# Reshaping a nanobody against a Paenibacillus cupin

Our starting design is a nanobody of 119 residues that sits with all three CDR loops against the strands and neighbouring loops of its target, a cupin type-2 domain-containing protein from Paenibacillus.

The target: MKIYRLKPEDRRSITAYGSEGAEITPILRSTTACHVAQLKLSAGGSVGLHPAVGEQVFLVLEGEGWVEGETDERVVVRSGEAAYWTNGENHQSGSDKGLTALLIEGEELIIRLSLEWSDS

The starting nanobody: EVQLVESGGGLVQPGGSLRLSCAASGFTFSDYYMSWVRQAPGKGLEWIGRIYTGGSTYYNPSLKSLVTISRDNSKNTLYLQMNSLRAEDTATYYCARIAPFLGPELDIWGQGTTVTVSS

Co-folded model of the target and the binder:
């Protein structure tokens, strides 16, 4: 499992087309078809342990929760942080107080965010 | 209506070969990982393998030498090639769609096609 974060220093100003006060941060690129969905966890909610089929990204939009990968190390994730799981990796997630996350699944996801943490 | 329809089942002699087809409709087939599963009479479900959107495959190790999964995204069709068939390969064969984000969970199933291996 790897943890990435949206950082202010990675933002790029948009000045084309007369744009003002606009910034963009690339999150990832998929080289294959991918699925994108929102996950909502209620307070005390979880997605139980299962292996990934394809690569998966779990980007927290609102709230706070925890994620686990193959090593069973539970990592806290907050708004603007993303977990990445490789194909075949056993993983689970949850939240004591609830969260919303953006889920992305694909065969080859090229992450553009800054790496914060990685298991070994 | 999301639908998977298997075909190509029937009676085959031991040592024979058979190709099963699965016609997909009601969803963008090329966006989904797919799987084959079988159930012998009086037995539980046995996973055969899966195929990713780009054609990469992963098989049950016990069946890997007997089966080949392929797909034709232009025809919305999944295939199972079986060779050197034995009496123990007698089963109902299902194609199934892998649930996005929840794999290996299967969210859409076909009705199945029956293969009987007998002299």

Numbering runs sequentially along each chain, with no antibody scheme. Every structure and outcome here comes from comparing computed models, and nothing is measured.

In CDR3, the binder's F101 lies across target strand residues H35, V36, A37, L103, I104 and E105. The binder's Y33, R50, Y52, I98 and P104 gather around target V53, while its Y32 and P100 meet target H35. CDR2 adds hydrogen bonds to target N87 and E107. This is our first lead.

## Y to F at position 52

We begin in CDR2, where Y52 rests against target V53 and E107 and hydrogen-bonds to target N87. Removing its hydroxyl leaves predicted binding about the same.

F52 loses that bond but keeps the packing and adds target G54. Target E107 trades its bonds with binder T53 and G54 for one with binder S56, so the changes may cancel. We keep tyrosine.

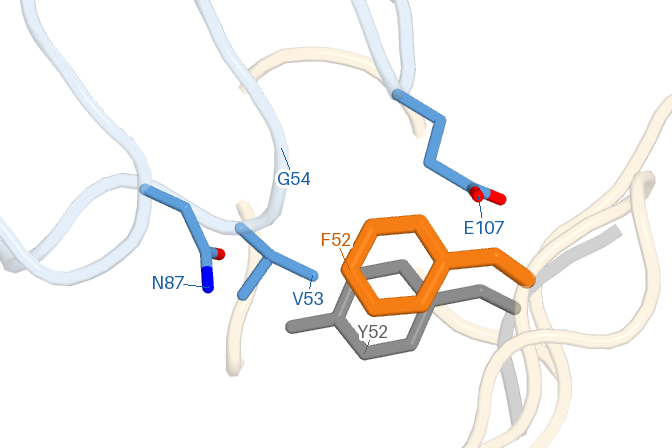
Y to F at position 52, with the old side chain gray, the new one orange, and target V53, G54, N87 and E107 blue. In every panel, a dashed line is a polar contact in that particular model; the discussion ignores those that don't recur across predictions.

## T to D at position 53 and F to Y at position 101

The binder's T53 hydrogen-bonds to target E107, and its F101 covers the strand patch, with a backbone hydrogen bond to target E105. With both swapped, the design is predicted to bind far worse.

No reliable placement emerges. Aspartate could repel the target's glutamate, and the added hydroxyl could be hard to bury, but we cannot separate the two.

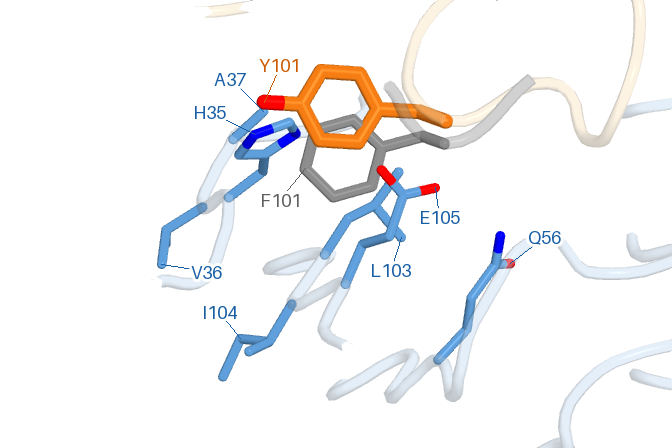
F to Y at position 101, with target H35, V36, A37, Q56 and L103 to E105.

## D to N at position 31 and I to V at position 98

In CDR1, D31 grazes target A33 and H35, while I98 in CDR3 leans on target V53. Predicted binding is essentially unchanged by this pair.

N31 settles against target A33 and makes a backbone hydrogen bond to target H35. The shorter V98 hardly reaches its partner, and binder Y33 and G54 lose hydrogen bonds to target E107. Gains and losses plausibly balance, and neither swap is kept.

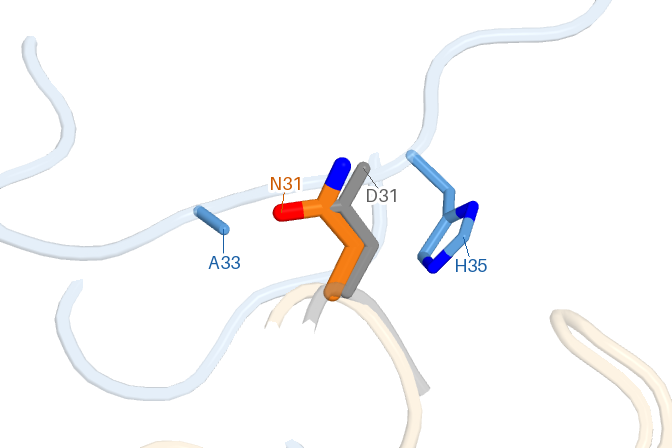
D to N at position 31, beside target A33 and H35.

## F to M at position 101

Now only F101 changes, exchanging the ring on the target's strands for a flexible, still hydrophobic chain. The swap is predicted to diminish binding greatly.

The model cannot place this nanobody with confidence. Hydrophobicity alone seems insufficient, and the patch may need the flat, rigid shape of phenylalanine.

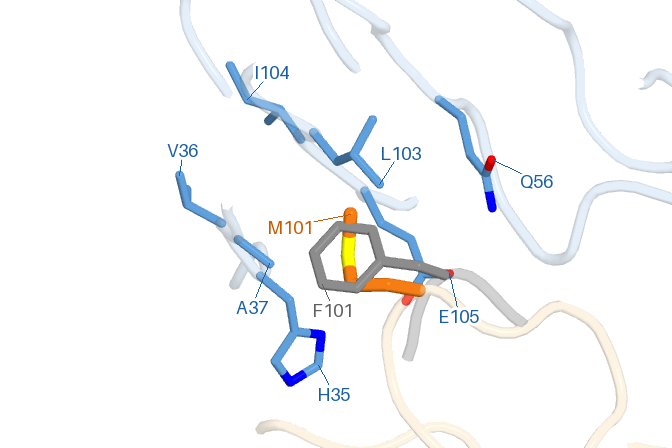
F to M at position 101, with target residues including H35, A37, L103 and E105.

## Y to R at position 52 and I to V at position 98

The binder's Y52 and I98 both touch target V53, and the tyrosine also meets target N87 and E107. This design is predicted to bind much more weakly.

Its position on the target is uncertain. Valine was tolerated in an earlier pair, so suspicion falls on replacing a ring with charged arginine, though that swap is not tested alone.

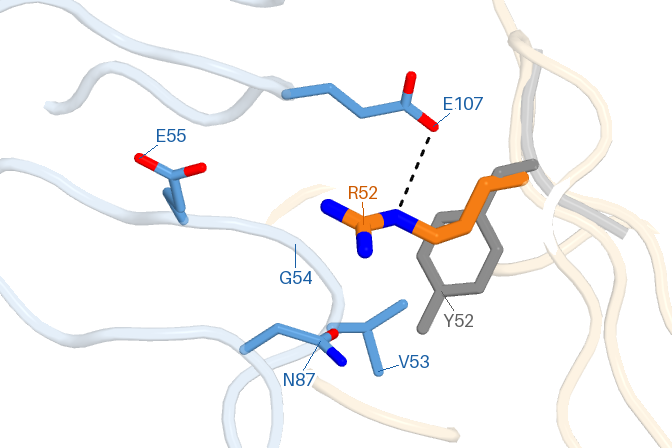
Y to R at position 52, near target V53, G54, E55, N87 and E107.

## Y to D at position 58

Y58, in CDR2, makes no consistent contact with the target. An aspartate here is predicted to boost binding, and this design becomes the current lead.

D58 only brushes target N87. A small polar group may suit that neighbour, but so faint a contact does not really explain the gain.

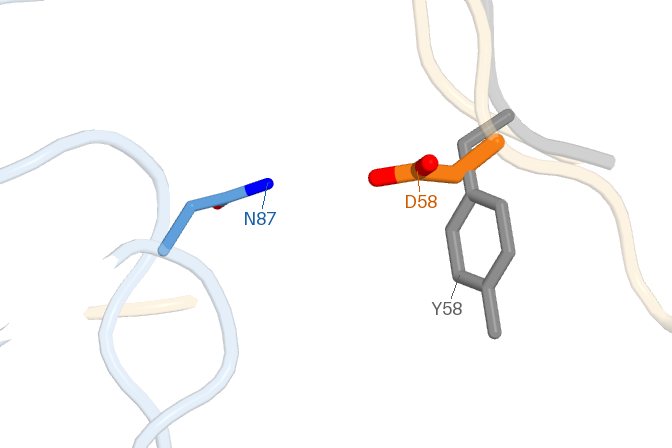
Y to D at position 58, with target N87.

## Y to H at position 52

In the current lead, Y52 lies against target V53, N87 and E107 and hydrogen-bonds to the asparagine. With histidine, the nanobody is predicted to bind worse.

H52 bonds to target E107 instead and loses touch with target V53, while binder T53 loses its backbone bond to that glutamate. The smaller, more polar ring probably gives up useful hydrophobic packing.

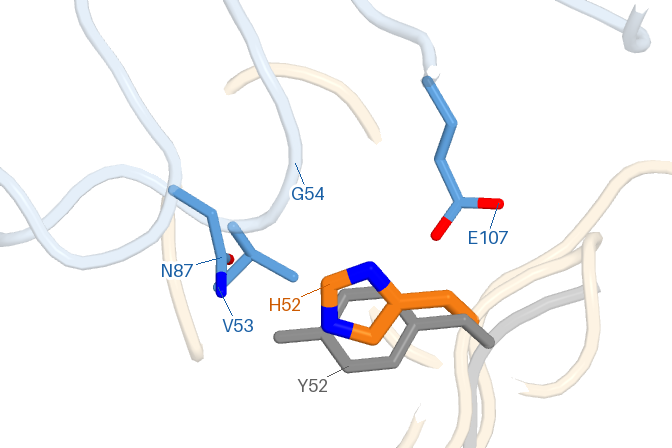
Y to H at position 52, among target V53, G54, N87 and E107.

## Y to F at position 52, alongside D58

Again we remove the hydroxyl that links Y52 to target N87, now with D58 present. The prediction is about level with the current lead.

F52 contacts target V53, G54 and E107. Binder D58 takes over the bond to target N87, and binder S56 bonds to target E107 as binder Y33 and T53 release it. The ring apparently matters more than its hydroxyl. Tyrosine stays.

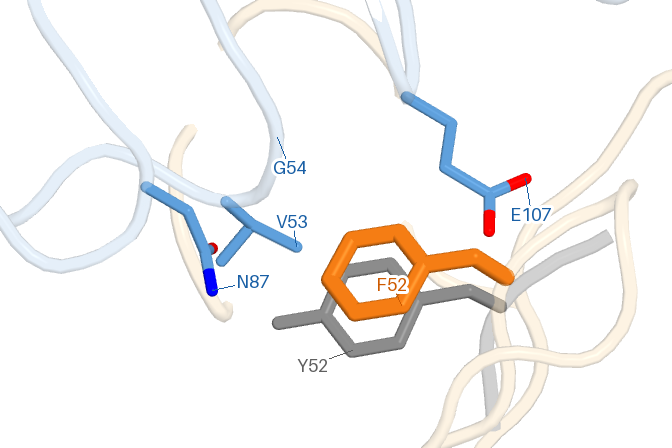
Y to F at position 52, with target V53, G54, N87 and E107.

## S to H at position 56

S56 sits in CDR2, just within reach of target E107. Histidine makes no appreciable difference to predicted binding.

It too only skims the glutamate, so the extra bulk seems to buy nothing, and we leave it behind.

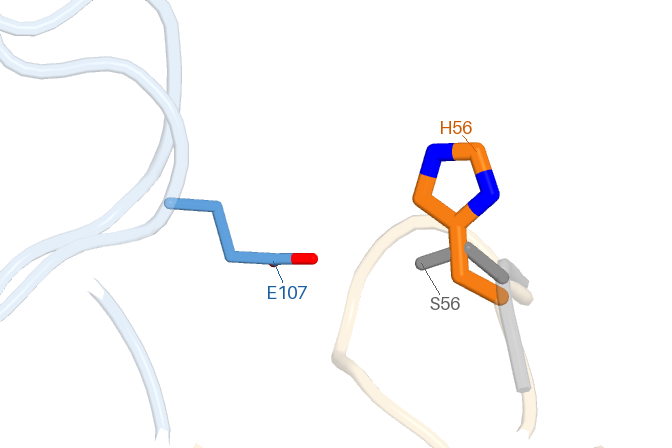
S to H at position 56, next to target E107.

## P to L at position 100

P100, in CDR3, rests on target H35. The leucine design is predicted to bind more weakly.

L100 still meets that histidine, although binder Y52 loses its packing against target N87. Proline restricts the backbone, so its value may lie in shaping the loop that presents F101.

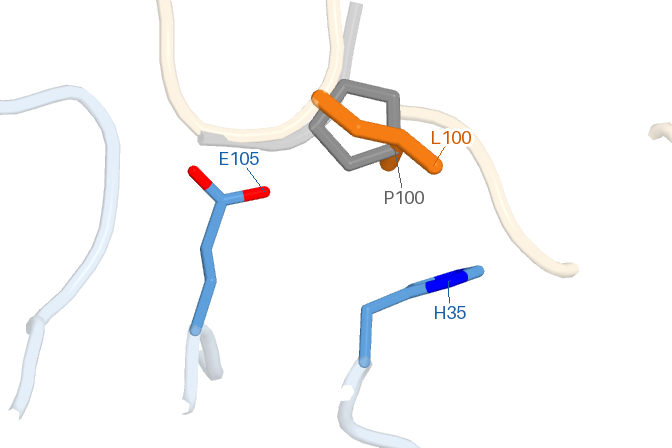
P to L at position 100, with target H35 and E105.

## G to Y at position 103

Further along CDR3, G103 passes lightly over target H50, P51 and V53. Tyrosine is predicted to diminish binding sharply.

There is no dependable complex to inspect. A large ring may not fit here, or the loop may need a backbone shape that glycine adopts easily.

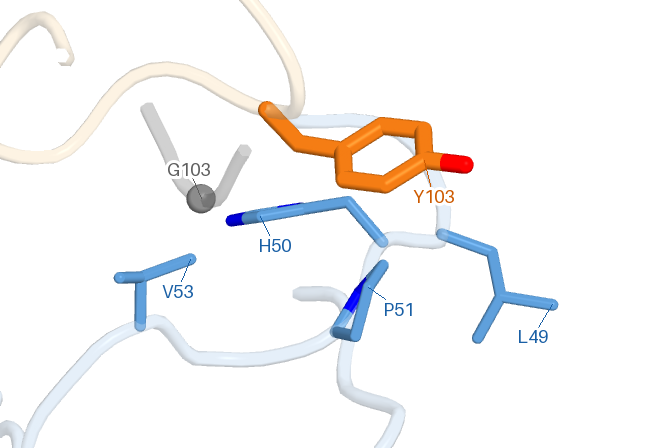
G to Y at position 103, near target L49, H50, P51 and V53.

## G to Y at position 103 and P to F at position 104

The same glycine swap now comes with a replacement for P104, which lies against target P51 and V53. The pair is predicted to bind far worse than the current lead.

The binding mode is unresolved. The second ring does not rescue the first, and since tyrosine alone is so costly, we learn little about position 104.

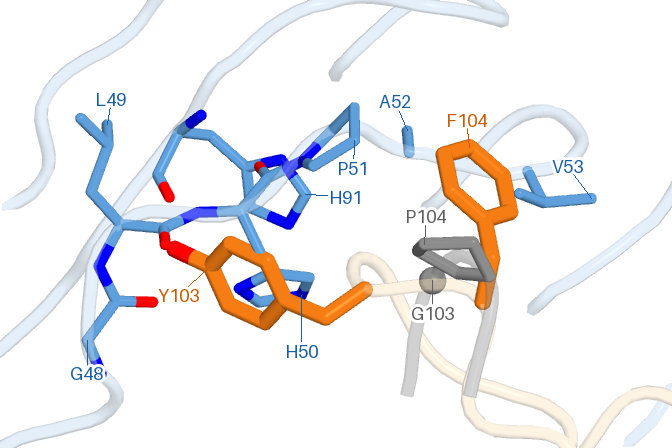
G to Y at position 103 and P to F at position 104, laid onto the earlier design's pose, with target G48 to V53 and H91.

## Y to R at position 33 and T to R at position 53

Y33, in CDR1, contacts target V53, G54 and E107, and binder T53 hydrogen-bonds to that glutamate. With two arginines, the design is predicted to bind much more weakly.

The model finds no convincing arrangement. Positive charge can suit an acidic neighbour, but here lost aromatic packing or crowding may outweigh it. Either swap could be responsible.

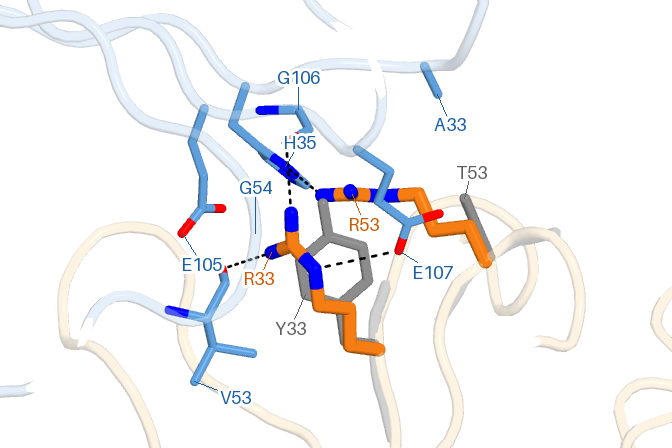
Y to R at position 33 and T to R at position 53, with target A33, H35, V53, G54 and E105 to E107.

## Y to F at position 33

This time Y33 keeps its ring, which touches target V53, G54 and E107, and sheds only the hydroxyl. The design is predicted to bind better and becomes the current lead, carrying F33 and D58.

F33 retains those contacts and extends to target E105 and G106. Nearby, binder Y52 gains target G54, binder T53 switches its bonding from target E107 to target T32, and binder S56 gains a backbone bond to the glutamate. The bare ring probably seats more fully, letting CDR2 adjust.

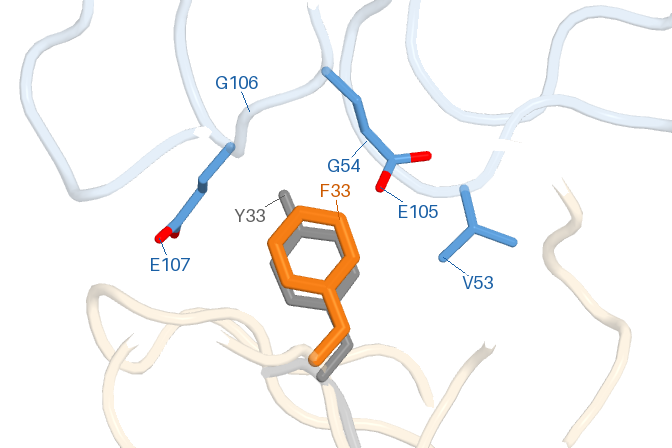
Y to F at position 33, against target V53, G54, E105, G106 and E107.

## F to M at position 33 and F to Y at position 101

The binder's F33 spans target V53, G54 and E105 to E107, and its F101 occupies the strand patch. Changing both is predicted to diminish binding severely.

The resulting contacts cannot be trusted. Both designs containing Y101 fare badly, which suggests an unwelcome hydroxyl, but each carries another swap that could be at fault.

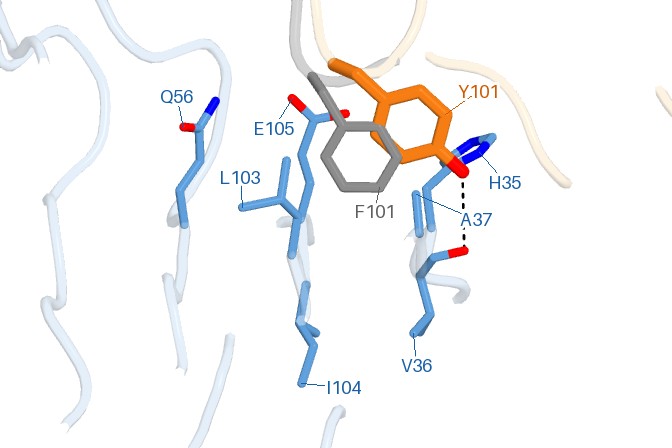
F to Y at position 101, beside target H35 to A37, Q56 and L103 to E105.

## F to K at position 101

Here lysine replaces F101, whose neighbours include the target's hydrophobic V36, A37, L103 and I104 and its acidic E105. This nanobody is predicted to bind far worse.

It settles into no clear position. As with methionine, the ring is gone, and burying a charge probably adds to the cost.

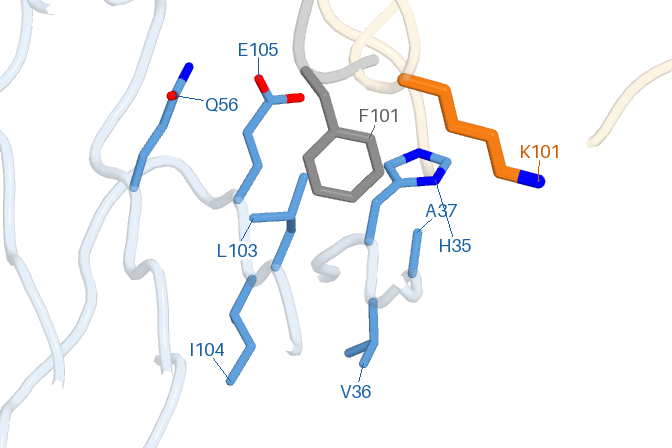
F to K at position 101, laid onto the earlier design's pose, with target H35 to A37, Q56 and L103 to E105.

## S to R at position 56 and I to Y at position 98

In the current lead, S56 hydrogen-bonds to target E107, and I98 touches target V53. With these swaps, the design is predicted to bind more tightly, so both are carried forward.

R56 keeps the backbone bond, lies along target E107 and forms a salt bridge with it. Y98 stays on target V53. The charge pair is an appealing explanation, but the larger ring may also help, and neither swap is tested alone.

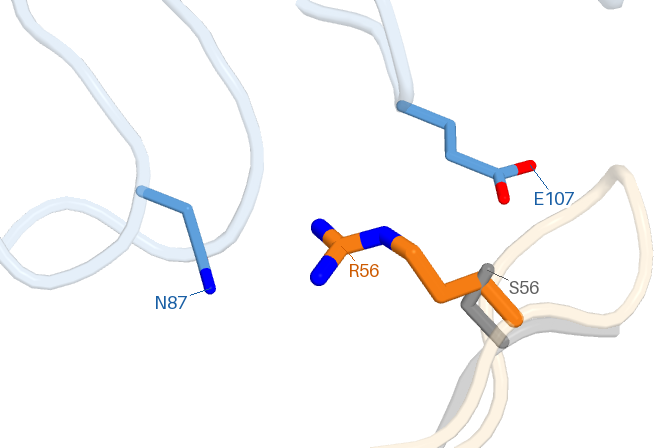
S to R at position 56, with target N87 and E107.

## Y to N at position 32 and F to Y at position 33

Back in CDR1, Y32 leans on target H35, and F33 covers target V53, G54 and E105 to E107. The altered loop is predicted to bind much worse.

N32 makes no lasting contact, and Y33 packs only against target H35 and V53. Binder Y98 gains packing and a hydrogen bond with target E105, but CDR2 loses Y52's packing with target N87, T53's bond to target T32 and R56's backbone bond to target E107. The disturbance seems to spread between loops, and both swaps may contribute.

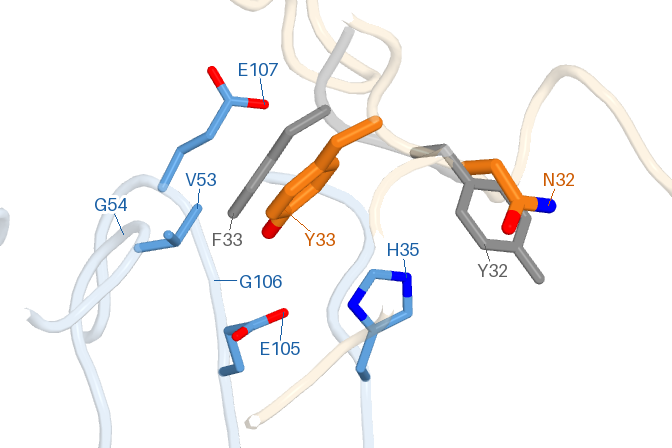
Y to N at position 32 and F to Y at position 33, with target H35, V53, G54 and E105 to E107.

## What this target wants

The best design overall combines Y to F at position 33, S to R at position 56, Y to D at position 58 and I to Y at position 98. It is predicted to bind far better than the start, with a confidently modelled interface.

Its sequence: EVQLVESGGGLVQPGGSLRLSCAASGFTFSDYFMSWVRQAPGKGLEWIGRIYTGGRTDYNPSLKSLVTISRDNSKNTLYLQMNSLRAEDTATYYCARYAPFLGPELDIWGQGTTVTVSS

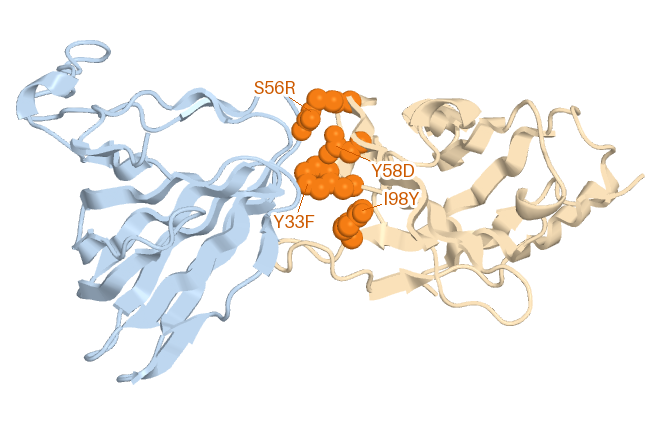
The whole final complex, with the target pale blue, the binder pale orange, and side chains that differ from the start as orange spheres.

The predictions favor an aromatic core on the binder: phenylalanine at 101 on the target's strands, phenylalanine at 33 between target V53 and E105 to E107, and tyrosine or phenylalanine at 52. Around that core, they favor aspartate at 58 near target N87, and arginine at 56 facing target E107 together with tyrosine at 98 on target V53. They also favor keeping the binder's P100 and G103 and, less certainly, its Y32.

What they discourage is a flexible or charged chain at binder position 101, histidine at 52, bulk at 103, and designs that trade interface rings for positive charges, even with a target glutamate nearby.